Fitting a nanobody to an IS200-like transposase domain

How does a binder cover an oily patch while satisfying the polar groups around it? This site on a transposase IS200-like domain-containing protein poses that problem: proline, valines and aromatic rings lie beside lysines, an asparagine and exposed loop backbone.

The target sequence is: MNSQTSKVYLFIHVITCVKNKEPLLTKPVRTVLFAHIKKHATENGINVLSVNGTDDHMHIVVQMMPTQNLAQIMKSIRTDSSAWINDGNFIKSHFEWEEGFAALSVSPSGIKQVLDYLEKQEEHHKTKTLESELEVFQKIQI

The starting nanobody is: EVQLVESGGGLVQAGGSLRLSCVASGIGANSDLMAWYRQPPGNERDWVATIFGSDTRYADSVKGRFTVSRDNAKNTLYLQMNSLEPEDTATYYCWDGKNDIWGQGTLVTVSS

Numbering is sequential along each chain, not by an antibody scheme. Initially, the binder's framework surrounds target Pro28, its CDR1 and CDR2 loops cover target Val32 and Phe90, and CDR1 and CDR3 hydrogen-bond to the target loop spanning Asn89 to Lys92. Each mutant is compared with its parent, the best design so far. All structures and binding effects here come from computation rather than measurement.

What does p.Gly97Tyr do in CDR3, where glycine grazes target Phe90, Ile91 and Lys92? The mutant is predicted to bind far more weakly and is dropped. It has no reliable bound structure, perhaps because a ring cannot fit so near the target loop.

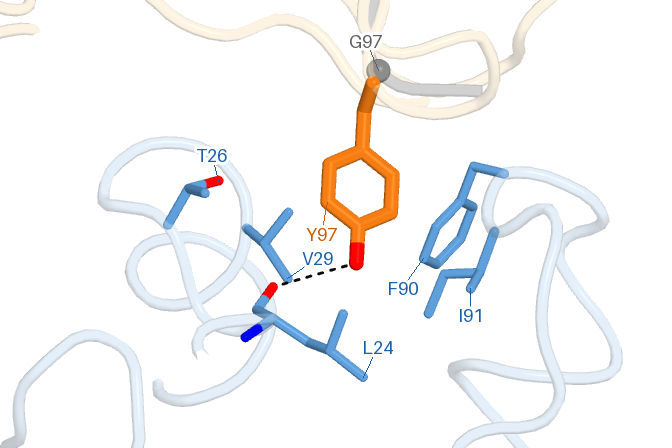
The p.Gly97Tyr site, with old in gray, new in orange and target residues, including Val29, Phe90 and Ile91, in blue. Here and below, any dashes link polar atoms that lie close in one sampled model; only those that persist from model to model count as bonds in the text.

Does p.Asn99Ser matter, given that this CDR3 asparagine only brushes target Lys92? Predicted binding is about the same, and the parent stays. Serine keeps that faint contact. Binder Asn30 and Asp32 lose hydrogen bonds to target Asn89, suggesting that those bonds contribute little.

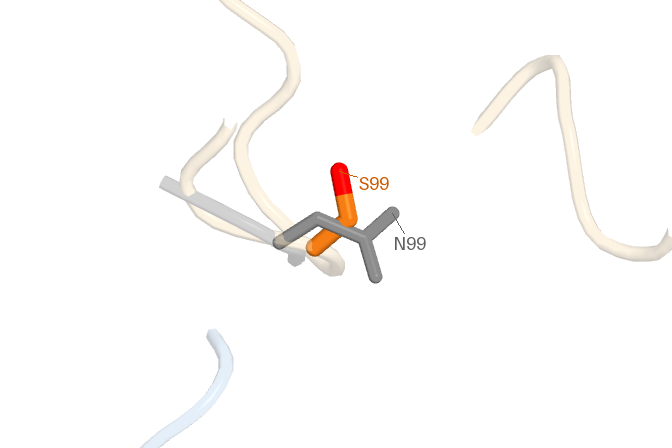
The p.Asn99Ser site, with no target residue close enough to draw.

In CDR2, Asp55 lightly touches target Val32, so what comes of lengthening it with p.Asp55Glu? Predicted binding hardly changes, and aspartate is retained. Glutamate finds no lasting contact and some contacts elsewhere lapse, but the preserved negative charge may be what counts.

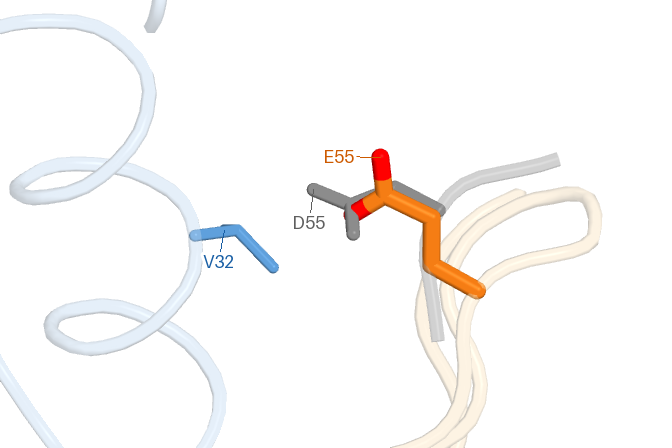
The p.Asp55Glu substitution beside target Val32.

What if p.Asp100Gln neutralizes the CDR3 aspartate that skims target Lys92? Much weaker binding is predicted, so the parent stands. No dependable complex emerges. Attraction to the lysine may matter, since opposite charges interact without close packing.

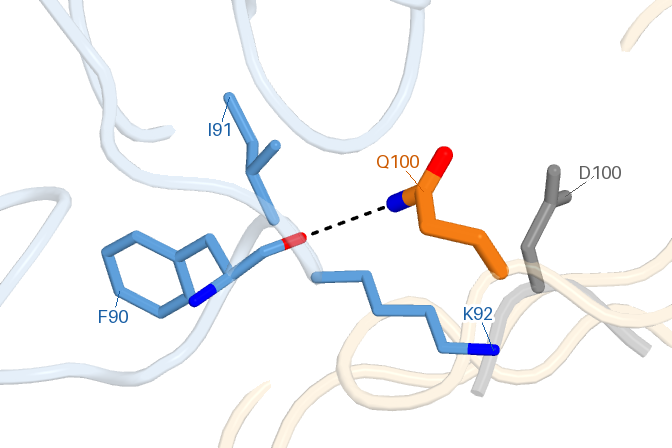
The p.Asp100Gln substitution with target Phe90, Ile91 and Lys92.

How does p.Ser31Leu fare in CDR1, where serine just reaches target Asn89 and Phe90? This mutant is predicted to bind far more weakly and is set aside. Its placement is uncertain, but this edge of the interface may not suit a bulky, oily group.

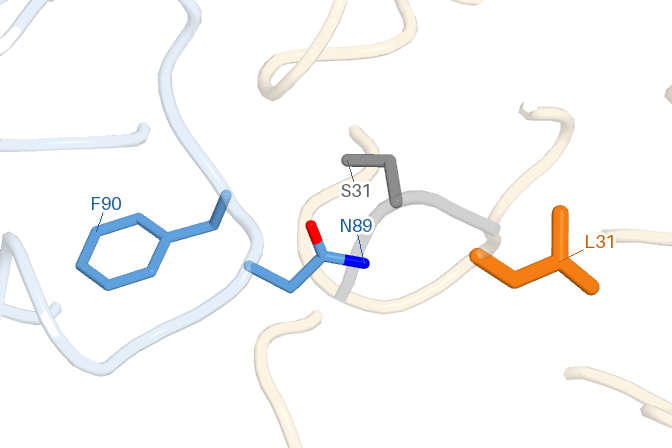
The p.Ser31Leu mutant laid onto the parent's pose, near target Asn89 and Phe90.

And p.Arg57Met, which replaces a CDR2 arginine in glancing contact with target Thr31 and Ala35? The prediction is for much weaker binding, and arginine stays. With no trustworthy structure, we can only infer that a flexible, nonpolar chain is insufficient here.

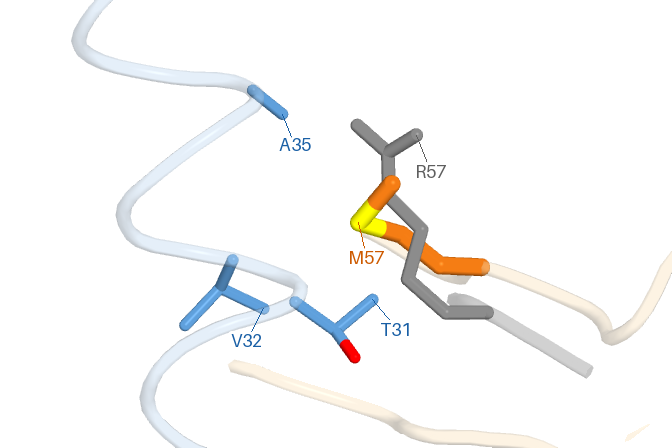
The p.Arg57Met substitution with target Thr31, Val32 and Ala35.

Back at binder Ser31, on the fringe of target Asn89 and Phe90, what does p.Ser31Asp bring? The mutant is predicted to bind more tightly and becomes the parent. Aspartate itself only brushes target Asn89, but backbone hydrogen bonds form from binder Leu33 to that asparagine and from binder Gly97 to target Lys92. Binder Asn30 and Asp32 meanwhile give up bonds to target Asn89. The benefit may therefore be indirect, arising from how the loops settle.

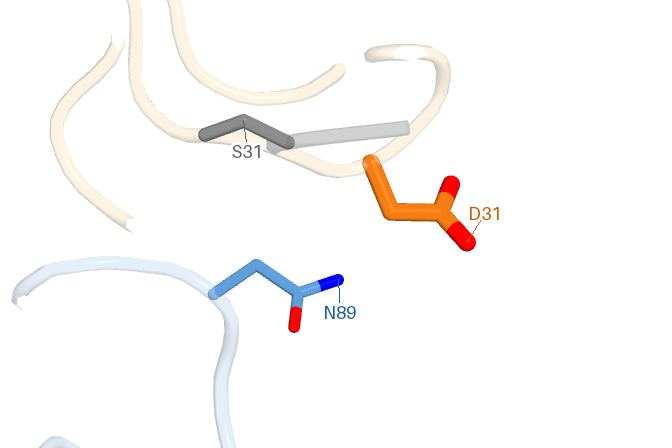
The p.Ser31Asp substitution near target Asn89, with the old binder laid onto the new pose.

Binder Trp95 in CDR3 rests against target Pro28, so what happens with the smaller ring of p.Trp95His? Predicted binding is far weaker, and tryptophan is kept. The mutant cannot be placed with confidence. Proline stacks well on broad aromatic faces, and histidine probably offers too little nonpolar surface.

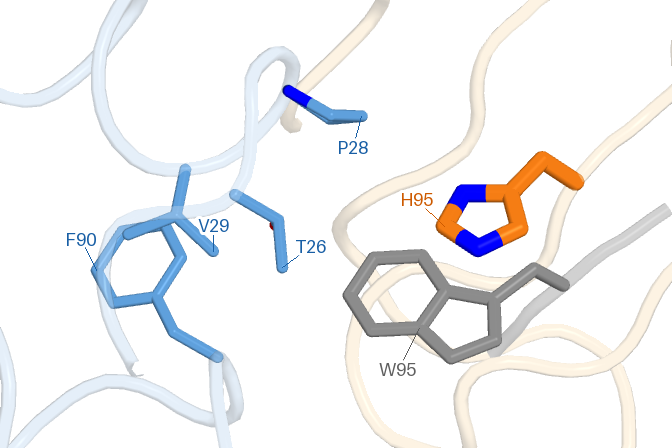
The p.Trp95His substitution with target Thr26, Pro28, Val29 and Phe90.

What follows from p.Asp32Ser, where the CDR1 aspartate leans on target Asn89? The mutant is predicted to bind about as well as the parent, which remains. Serine grazes target Gly88 and Asn89, and binder Leu33 loses its backbone bond to the latter. Neither that bond nor this charge appears essential.

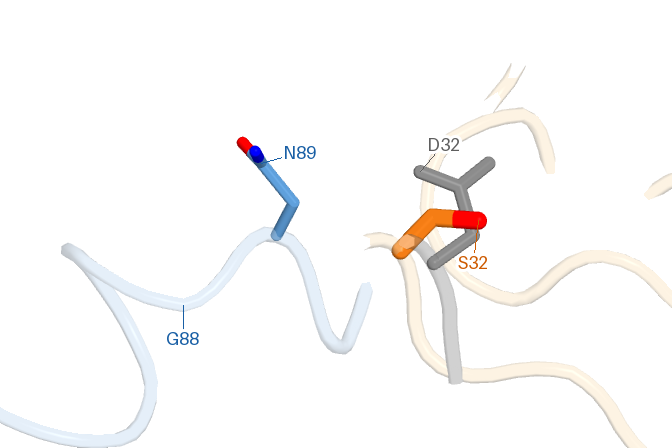
The p.Asp32Ser substitution beside target Gly88 and Asn89.

Leu33 in CDR1 nestles among target Pro28, Val29, Val32 and Phe90, its backbone bonded to target Asn89. How is p.Leu33Tyr received? It is predicted to bind much more weakly and is discarded. No convincing arrangement is found, plausibly because the larger, hydroxyl-bearing ring crowds this hydrophobic cluster.

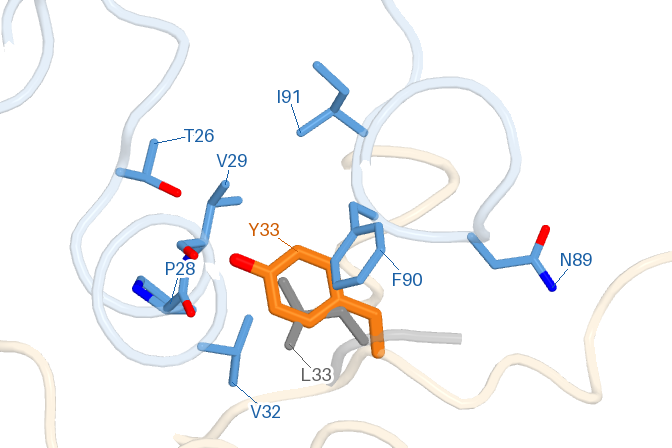
The p.Leu33Tyr mutant laid onto the parent's pose, among target residues including Pro28, Val29, Val32 and Phe90.

What about p.Asp55Asn, which swaps acid for amide in a residue faintly touching target Val32? Binding is predicted to weaken greatly, so aspartate stays. There are no reliable contacts to explain this. Since glutamate is tolerated and the similarly shaped asparagine is not, negative charge seems to be the requirement.

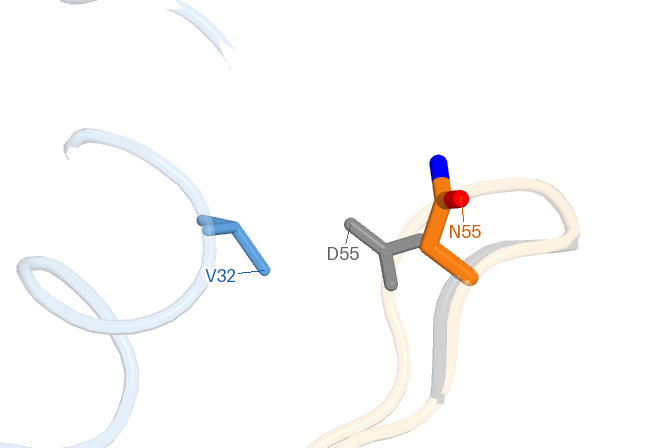
The p.Asp55Asn mutant laid onto the parent's pose, beside target Val32.

Binder Arg57 now lies against target Thr31, so what should we expect from p.Arg57Tyr? Tighter binding is predicted, and the substitution is carried forward. Tyrosine spans target Thr31, Val32 and Ala35, and binder Phe52 gains contact with target Val32. A rigid ring covering this helix face probably outweighs the losses elsewhere: binder Trp47 releases target Thr31, while binder Asp32 and Leu33 lose their interactions with target Asn89.

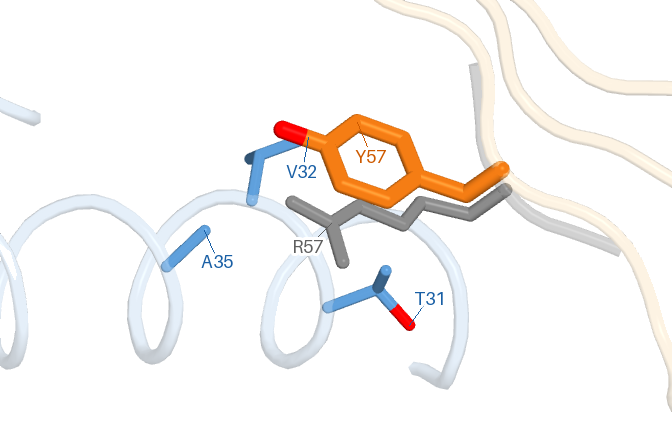
The p.Arg57Tyr substitution with target Thr31, Val32 and Ala35.

With that tyrosine across target Thr31, Val32 and Ala35, what does p.Tyr57Asp do? The mutant is predicted to bind far more weakly, leaving tyrosine in place. Its bound geometry is unresolved, but a short, charged side chain would likely cover this largely nonpolar surface poorly.

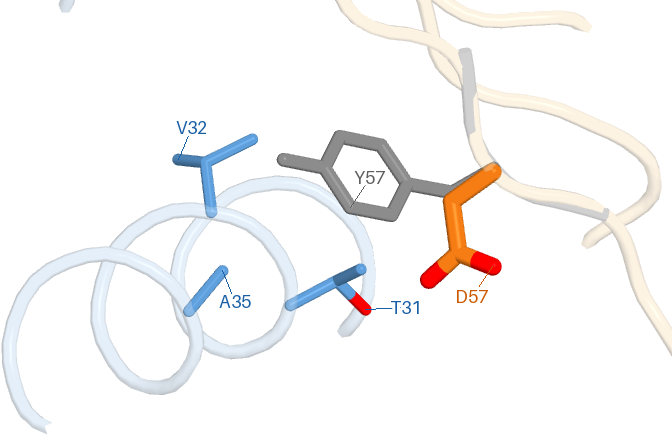
The p.Tyr57Asp mutant laid onto the parent's pose, by target Thr31, Val32 and Ala35.

Does moving a branch, as in p.Leu33Ile, matter to the leucine touching target Pro28, Val29, Val32 and Phe90? Predicted binding is essentially unchanged, and leucine is retained. Isoleucine touches the same residues. Binder positions 32 and 33 gain hydrogen bonds to target Asn89, while binder Gly97 and Lys98 lose backbone bonds to target Lys92 and Phe90, respectively. These shifts may roughly cancel.

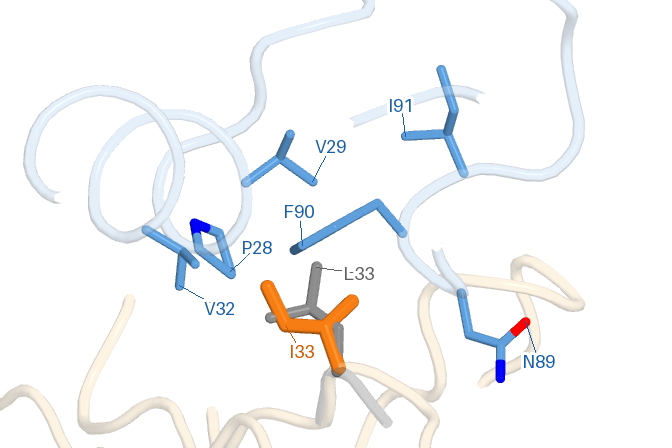
The p.Leu33Ile substitution among target residues including Pro28, Val29, Val32 and Phe90.

In CDR2, Phe52 presses against target Val32, Trp84 and Phe90, so how does p.Phe52Leu compare? It is predicted to bind more tightly and takes over as parent. Leucine has the same partners, so the contacts alone do not explain the gain. A smaller, branched side chain may fit among them more comfortably.

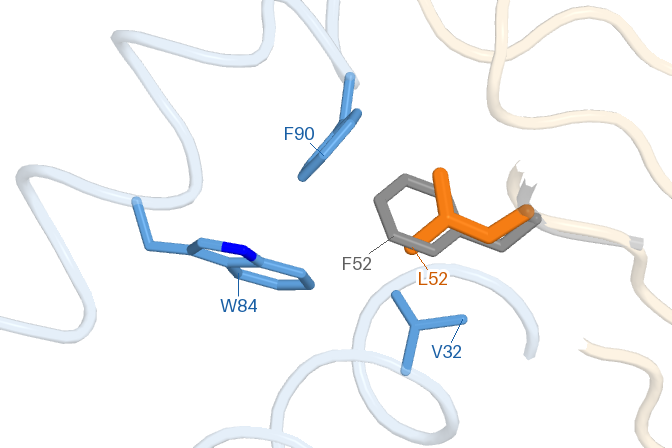
The p.Phe52Leu substitution with target Val32, Trp84 and Phe90.

Next door, binder Gly53 has no persistent target contact, so what does p.Gly53Arg change? Predicted binding stays level, and glycine remains. Arginine does reach target Phe90, but the cost of ordering its long side chain may offset that contact.

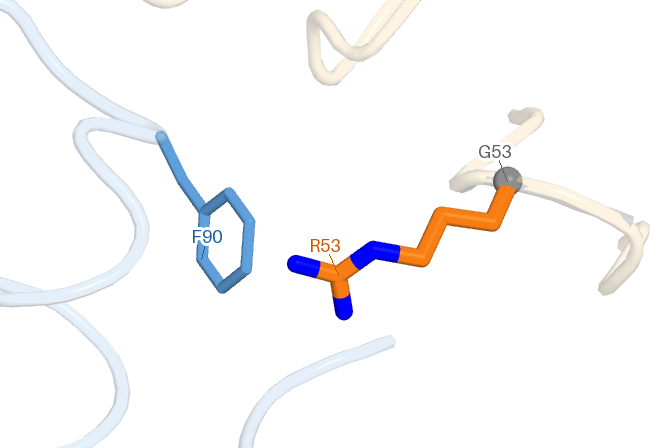
The p.Gly53Arg substitution beside target Phe90.

The best design overall carries p.Ser31Asp, p.Phe52Leu and p.Arg57Tyr. It is predicted to bind far more tightly than the starting nanobody, with a confidently modelled interface.

Its sequence is: EVQLVESGGGLVQAGGSLRLSCVASGIGANDDLMAWYRQPPGNERDWVATILGSDTYYADSVKGRFTVSRDNAKNTLYLQMNSLEPEDTATYYCWDGKNDIWGQGTLVTVSS

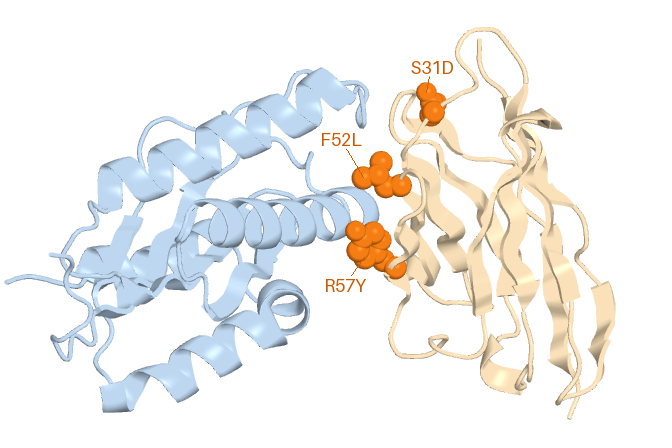
The whole final complex, with the target pale blue, the binder pale orange and side chains that differ from the start as orange spheres.

What, then, does this target want? The predictions favor well-fitted cover for its nonpolar patch. Target Pro28 is enclosed by binder Ala35, Tyr37, Trp47, Thr50 and Trp95, of which only Trp95 is tested here, its large ring being preferred. Around target Val32 and Phe90, they favor medium aliphatic side chains: leucine or isoleucine at binder position 33 and leucine at 52. Tyrosine at binder position 57 covers the adjoining helix face.

Along the target loop, binder Gly97 and Lys98 supply backbone hydrogen bonds, and at the rim the predictions favor acidic residues at binder positions 31, 55 and 100. They disfavor tyrosine at 33 or 97, histidine at 95, leucine at 31, methionine or aspartate at 57, and neutral amides at 55 or 100. Even a residue that scarcely meets the target can matter greatly to predicted binding.